Student: The target is a Roadblock/LAMTOR2 domain-containing protein from Saccharomycetaceae.

Target sequence: MTMLHSTNIKQLLQRTLEPTHTPVSTYQIQSAVLVSRKSGSIVSFVTNSVSKVPSNDSINNLKMMALLTKEKWSEDEQDPKAQATKSCYHVTINTPDSGSAASSSQTTSRIYTFELEDLHTCVAQIPGSDLLLLLIGDSSYPHGLLVMRLKSALGAFQDVYGYKLD

Starting minibinder: MTEEEKEKYLKKLEEIELELEYLKNLPPPKGVDDNEDLEKYLKFVRKAKEAAKNGDYSYYEEFLDFFQ

The two are predicted to dock like this:
Amino acid sequence: MTMLHSTNIKQLLQRTLEPTHTPVSTYQIQSAVLVSRKSGSIVSFVTNSVSKVPSNDSINNLKMMALLTKEKWSEDEQDPKAQATKSCYHVTINTPDSGSAASSSQTTSRIYTFELEDLHTCVAQIPGSDLLLLLIGDSSYPHGLLVMRLKSALGAFQDVYGYKLD
Amino acid sequence: MTEEEKEKYLKKLEEIELELEYLKNLPPPKGVDDNEDLEKYLKFVRKAKEAAKNGDYSYYEEFLDFFQ
């Protein structure tokens, strides 16, 4: 998919939030956000329906989180020491090669965890693209669990791999 | 560790175990193989929980590295 459809993107983000509603789950993702890695602008987002209806103050806070996350991501992508810390997880994503149904390729993605404004966040670049995928959980959400949710979400966004913003 | 800290640690291990078991039982996302990482963390959490039940809290620091 080379064109970014807002409805399809919202659906992918919504599915990222939804798998946590079992009777035994104690951890809830608050927001899933798609951010420009170049500007920090929010391209699309969804927020958990348990929270209040978004207000201007809530949206401004989300814009602040997106900008801070993009700035920290940019710094860490240029810093090998940051990439070697416990806050950076390395995950393998398998994708089918175009032109052959029998082959696949592997890519390694970096997922960073940050603690911003008493919230647990994690972020990764959607492979080859100008987009960052950001998940936000509360301070009780274990970083490792949030990372596994982001890894799963990256797989769901394969049609967006390589997408470039203008 | 105080007795309160030990109790909180054990409770958190149980909560994380249940969450990882739930995630492992979901259909895997297309093109991403999560089972190896989920098995790795679930194995660690179960090992840490069993050790803590026997009075062995040596996995506490590694637990914080993964799940704090």

Tutor: Every structure and outcome here is computed from a prediction of the binding interface, and none is measured.

Student: How does a candidate with binder replacements K12W and D34W stack up against the starting design?

Tutor: Behind it in predicted binding. Binder K12 only grazes target Y27 and S140, but D34 forms a salt bridge with target K151, which tryptophan cannot keep. That loss may matter, though the candidate cannot be placed reliably on the target.

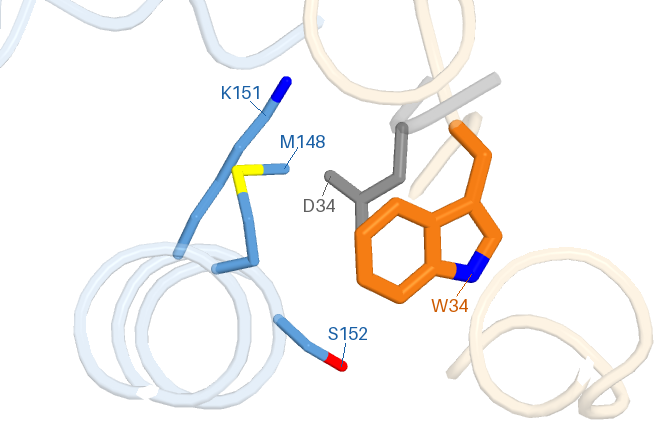
D34W is shown near target M148, K151 and S152, with the old side chain gray, the new one orange and target residues blue. Here and below, any dashes link polar atoms that lie close in one sampled model; the text follows the consensus of the predictions, so the two can differ.

Student: Is the L23E and F67P candidate a tighter or a looser binder than the start?

Tutor: Looser, the predictions say. Binder L23 rests against target R149, and F67 against target P142. The new contacts are uncertain, but both replacements give up hydrophobic surface, and proline may disturb the binder's fourth helix.

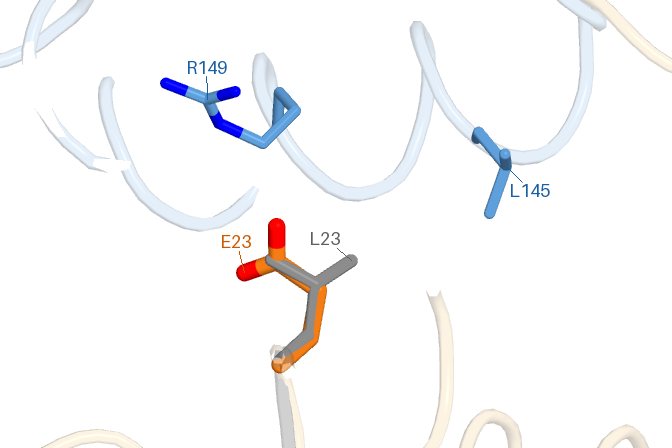
L23E is laid onto the earlier design's pose, beside target L145 and R149.

Student: Which better describes L23F with L42F, stronger than the start or weaker?

Tutor: Weaker, as modelled, and with no dependable pose. Binder L23 touches target R149, while L42 has no consistent target partner. The rings might crowd the interface or the binder's own core.

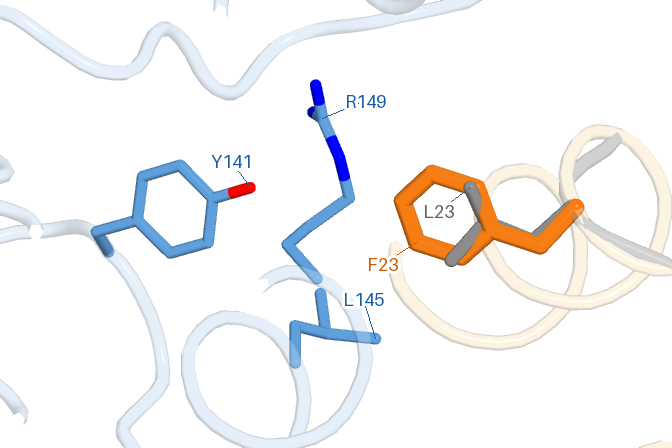
L23F is laid onto the earlier design's pose, near target Y141, L145 and R149.

Student: Briefly, what do E19A and P29N do to binding?

Tutor: They are predicted to improve it, and both carry forward. Binder A19 loses glutamate's hydrogen bond to target S25 but still meets Y27 and L145. Where binder P29 simply touches target S152, the polar N29 hydrogen-bonds to its side chain and backbone and reaches A156. Binder G31 loses a backbone bond to target N94, and neither replacement can take sole credit.

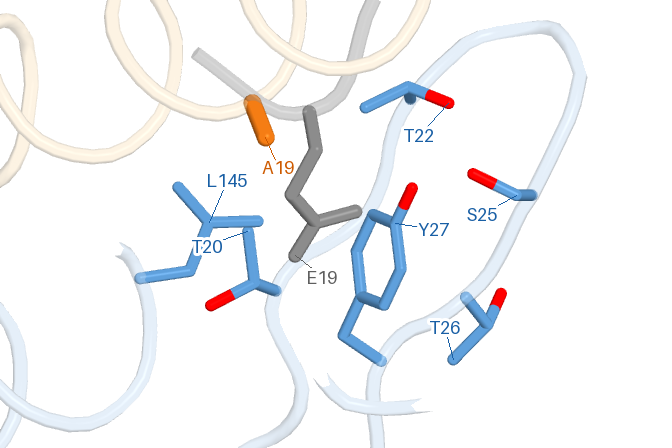
E19A is shown with target S25, Y27 and L145.

Student: Would a candidate with E15W and L23A outcompete the best design so far?

Tutor: No, it is expected to lose badly. Binder E15 lies against target V24, and L23 against target T20 and R149. Alanine probably cannot fill leucine's space, and tryptophan may be too large, but the new pose is unresolved.

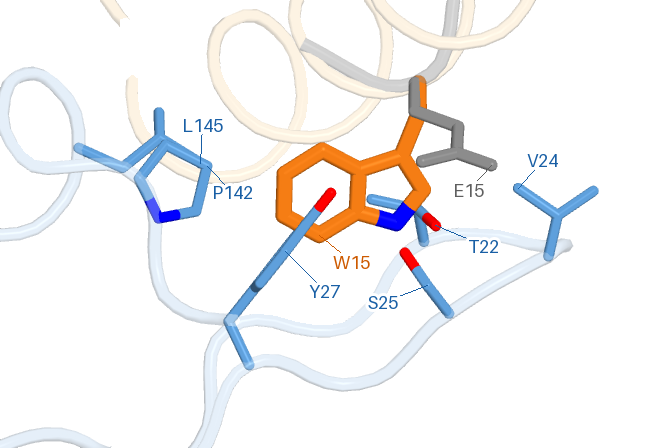
E15W is laid onto the earlier design's pose, near target V24, S25 and Y27.

Student: How do E15M and L20Y stack up against the best design so far?

Tutor: Far behind in predicted binding. Binder E15 contacts target V24, and L20 makes a hydrophobic contact with target L145. Tyrosine's ring and hydroxyl may fit poorly there, though no trustworthy pose shows it.

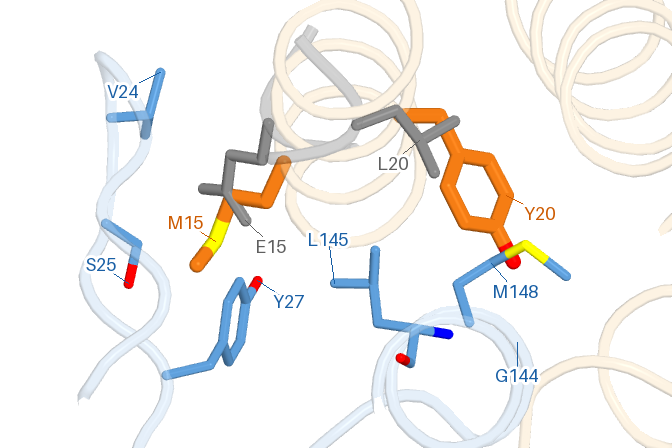
L20Y and E15M are shown with target V24, Y27, L145 and M148.

Student: Does P28E make a tighter or a looser binder?

Tutor: A far tighter one by prediction, and it becomes the best design so far. Binder P28 has no stable contact, whereas E28 forms salt bridges with target R15 and R149 and lies against S152 and A156. A long, negatively charged side chain appears well suited to these positive arginines, even though binder N29 gives up some contacts.

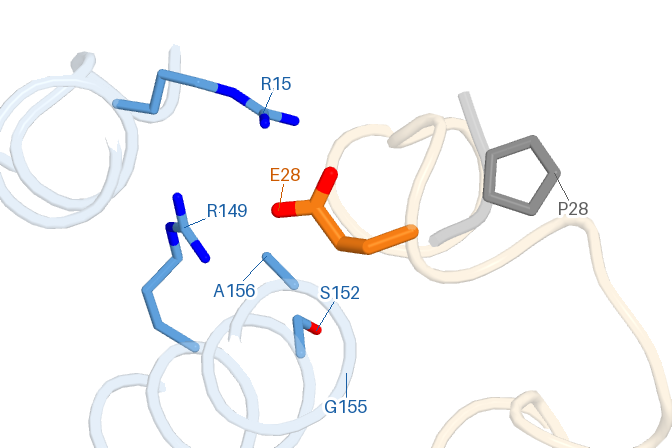
P28E is shown with target R15, R149, S152 and A156.

Student: Is a candidate with D37P and Q68T stronger or weaker than that?

Tutor: Much weaker, as computed. Binder D37 forms a salt bridge with target K151, hydrogen-bonds to the T92 backbone and touches V91 and M148. Binder Q68 only brushes the target. Proline removes the charge and may break the third helix, a plausible cause, although the new contacts are unknown.

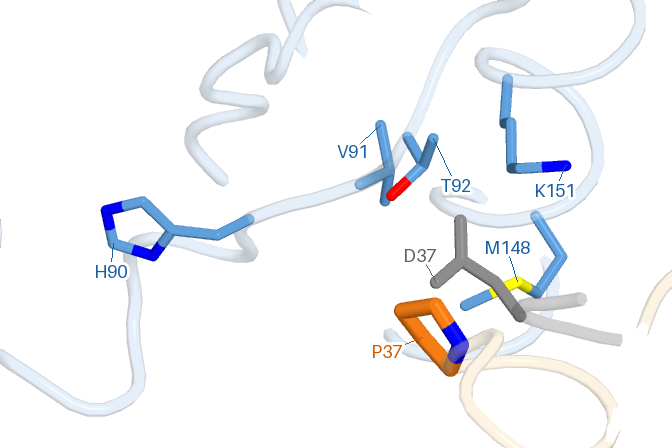
D37P is shown with target V91, T92, M148 and K151.

Student: In brief, L26W with D34L, and binding?

Tutor: They sharply impair predicted binding. Binder W26 keeps leucine's contact with target R149 and adds target E18 and S152, but binder E28 loses its bridge to R149, perhaps because the ring intrudes. Binder L34 also loses aspartate's hydrogen bonds to target N94 and K151.

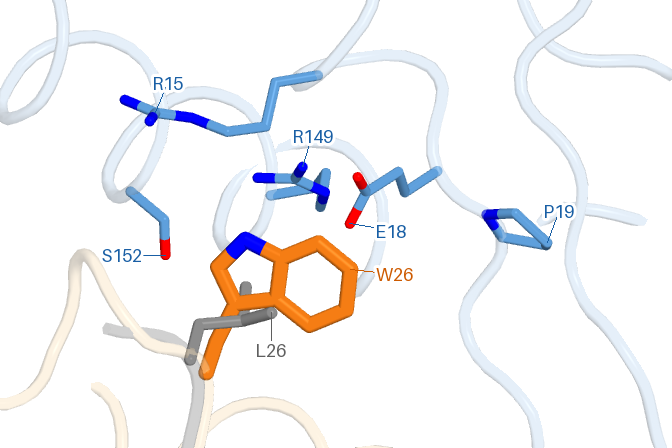
L26W is shown with target R15, E18, R149 and S152.

Student: Would I16S with E28D outcompete the best design so far?

Tutor: No, it is predicted to lose by a wide margin. Binder S16 gives up isoleucine's contact with target P142. Binder D28 still bridges to target R15 but loses R149, S152 and A156. Aspartate seems too short despite having the same charge, though either replacement could drive the decline.

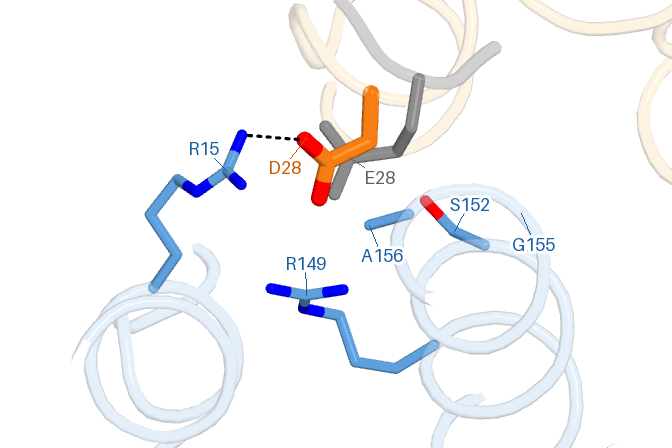
E28D is shown with target R15, R149, S152 and A156.

Student: How does a candidate with A19E and E28P compare?

Tutor: Far behind the best design so far in modelled binding. Binder E19 touches target Y27 and L145 just as alanine does, while P28 loses the bridges to target R15 and R149. Given the effect of P28E alone, position 28 is the likelier cause.

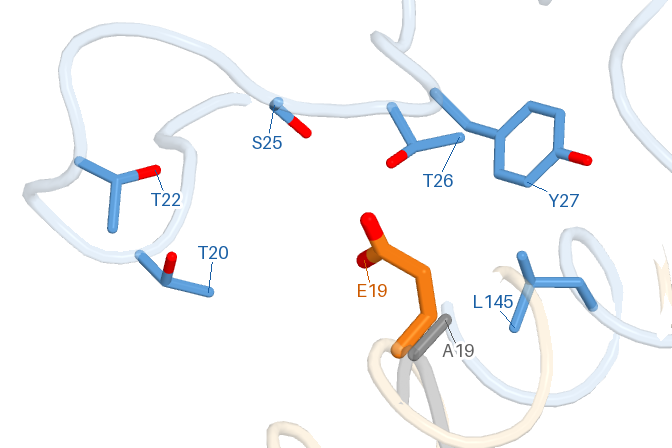
A19E is shown with target S25, Y27 and L145.

Student: With F44M and F63H, is binding tighter or looser?

Tutor: Tighter in the predictions, so both are kept. Neither position has a steady target contact before or after, so direct contacts don't explain it. Elsewhere, binder L20 gains target M148, and binder Y41 and D65 gain target Y89, while other contacts disappear. The binder's helices may settle differently.

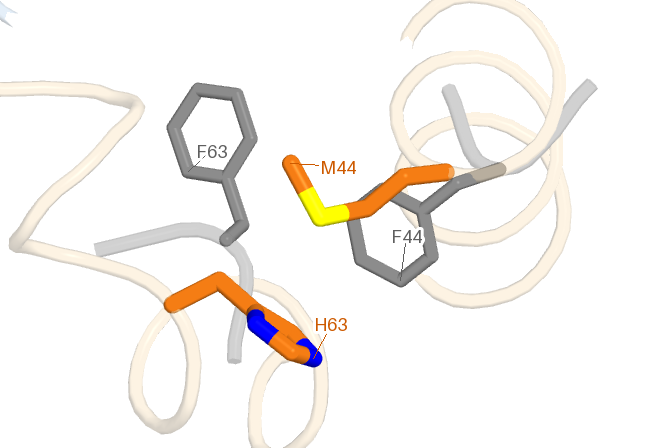
F44M and F63H are shown, with no target residue close enough to draw.

Student: Which describes E15P with D34M, stronger or weaker than the best design so far?

Tutor: Stronger, as predicted, and both carry forward. Binder P15 keeps glutamate's contacts with target V24 and S25 and trades its hydrogen bond to Y27 for packing. Binder D34 has no steady partner by this stage, whereas M34 lies against target M148, K151 and S152. Flexible, nonpolar methionine may suit that surface, but the two effects aren't separated.

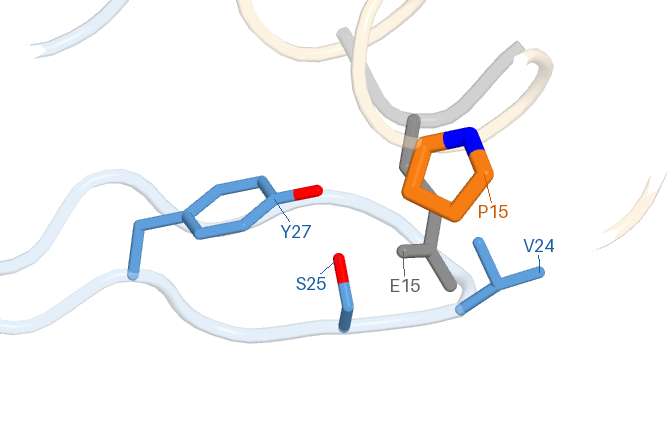
E15P is shown with target V24, S25 and Y27.

Student: Briefly, I16L and binding?

Tutor: It impairs computed binding. Either binder residue touches target P142 and L145, and binder L23 even gains L145, so the contacts don't explain the drop. Isoleucine's branching may simply fit better.

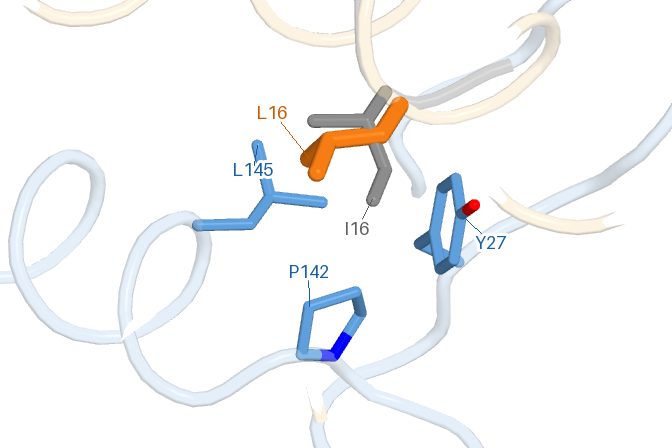
I16L is shown with target Y27, P142 and L145.

Student: Would the Q68L candidate outcompete the best design so far?

Tutor: Plausibly not; they look evenly matched in the predictions, and Q68 stays. Binder Q68 hydrogen-bonds to target H143, and L68 to target H120 and H143. Both use their backbone, which may be why the side chain matters little.

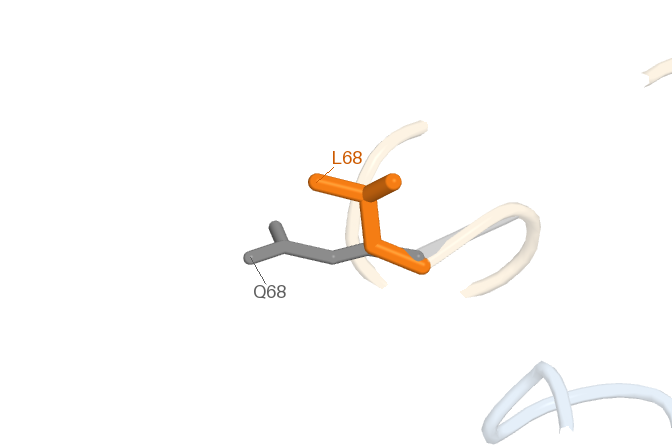
Q68L is shown, with no target residue drawn.

Student: How do E28W and L38R stack up against the best design so far?

Tutor: Behind it in expected binding. Binder W28 keeps target S152 but loses A156 and the bridges to R15 and R149. Binder R38 only skims target M148, where leucine sits against it. Removing a paired charge and adding one beside a hydrophobic residue could each contribute.

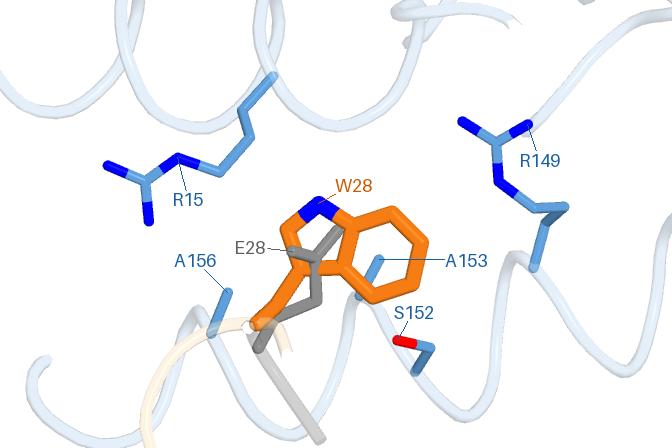
E28W is shown with target R15, R149, S152 and A156.

Student: Which design is best overall?

Tutor: The one carrying E15P, A19 from E19A, P28E, P29N, D34M, F44M and F63H. It is predicted to bind far better than the start, with a confidently modelled interface.

Final sequence: MTEEEKEKYLKKLEPIELALEYLKNLPENKGVDMNEDLEKYLKMVRKAKEAAKNGDYSYYEEHLDFFQ

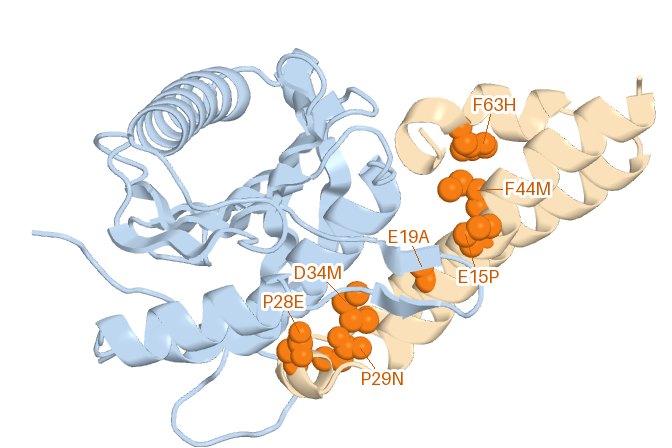
The whole final complex is shown with the target pale blue, the binder pale orange and side chains that differ from the start as orange spheres.

Student: What does this target want from a binder?

Tutor: The predictions most clearly favor glutamate at binder position 28, long enough to pair with both target R15 and R149. They also prefer isoleucine to leucine at binder position 16, against target P142 and L145.

The remaining preferences come from paired replacements and are less certain. Compact binder P15 and A19 suit the surface around target Y27. Nonpolar binder L20, L23, M34 and L38 cover target L145 and M148. Binder N29 supplies a hydrogen bond to target S152, and binder D37 a negative charge for target K151. Binder M44 and H63 are favored together without steadily touching the target.

The predictions disfavor candidates that shorten or remove the acid at binder position 28, replace the leucine at 23, put proline at 37 or 67, or place arginine at 38. Every candidate that adds a bulky aromatic at the interface also falls behind, even when the ring gains contacts of its own.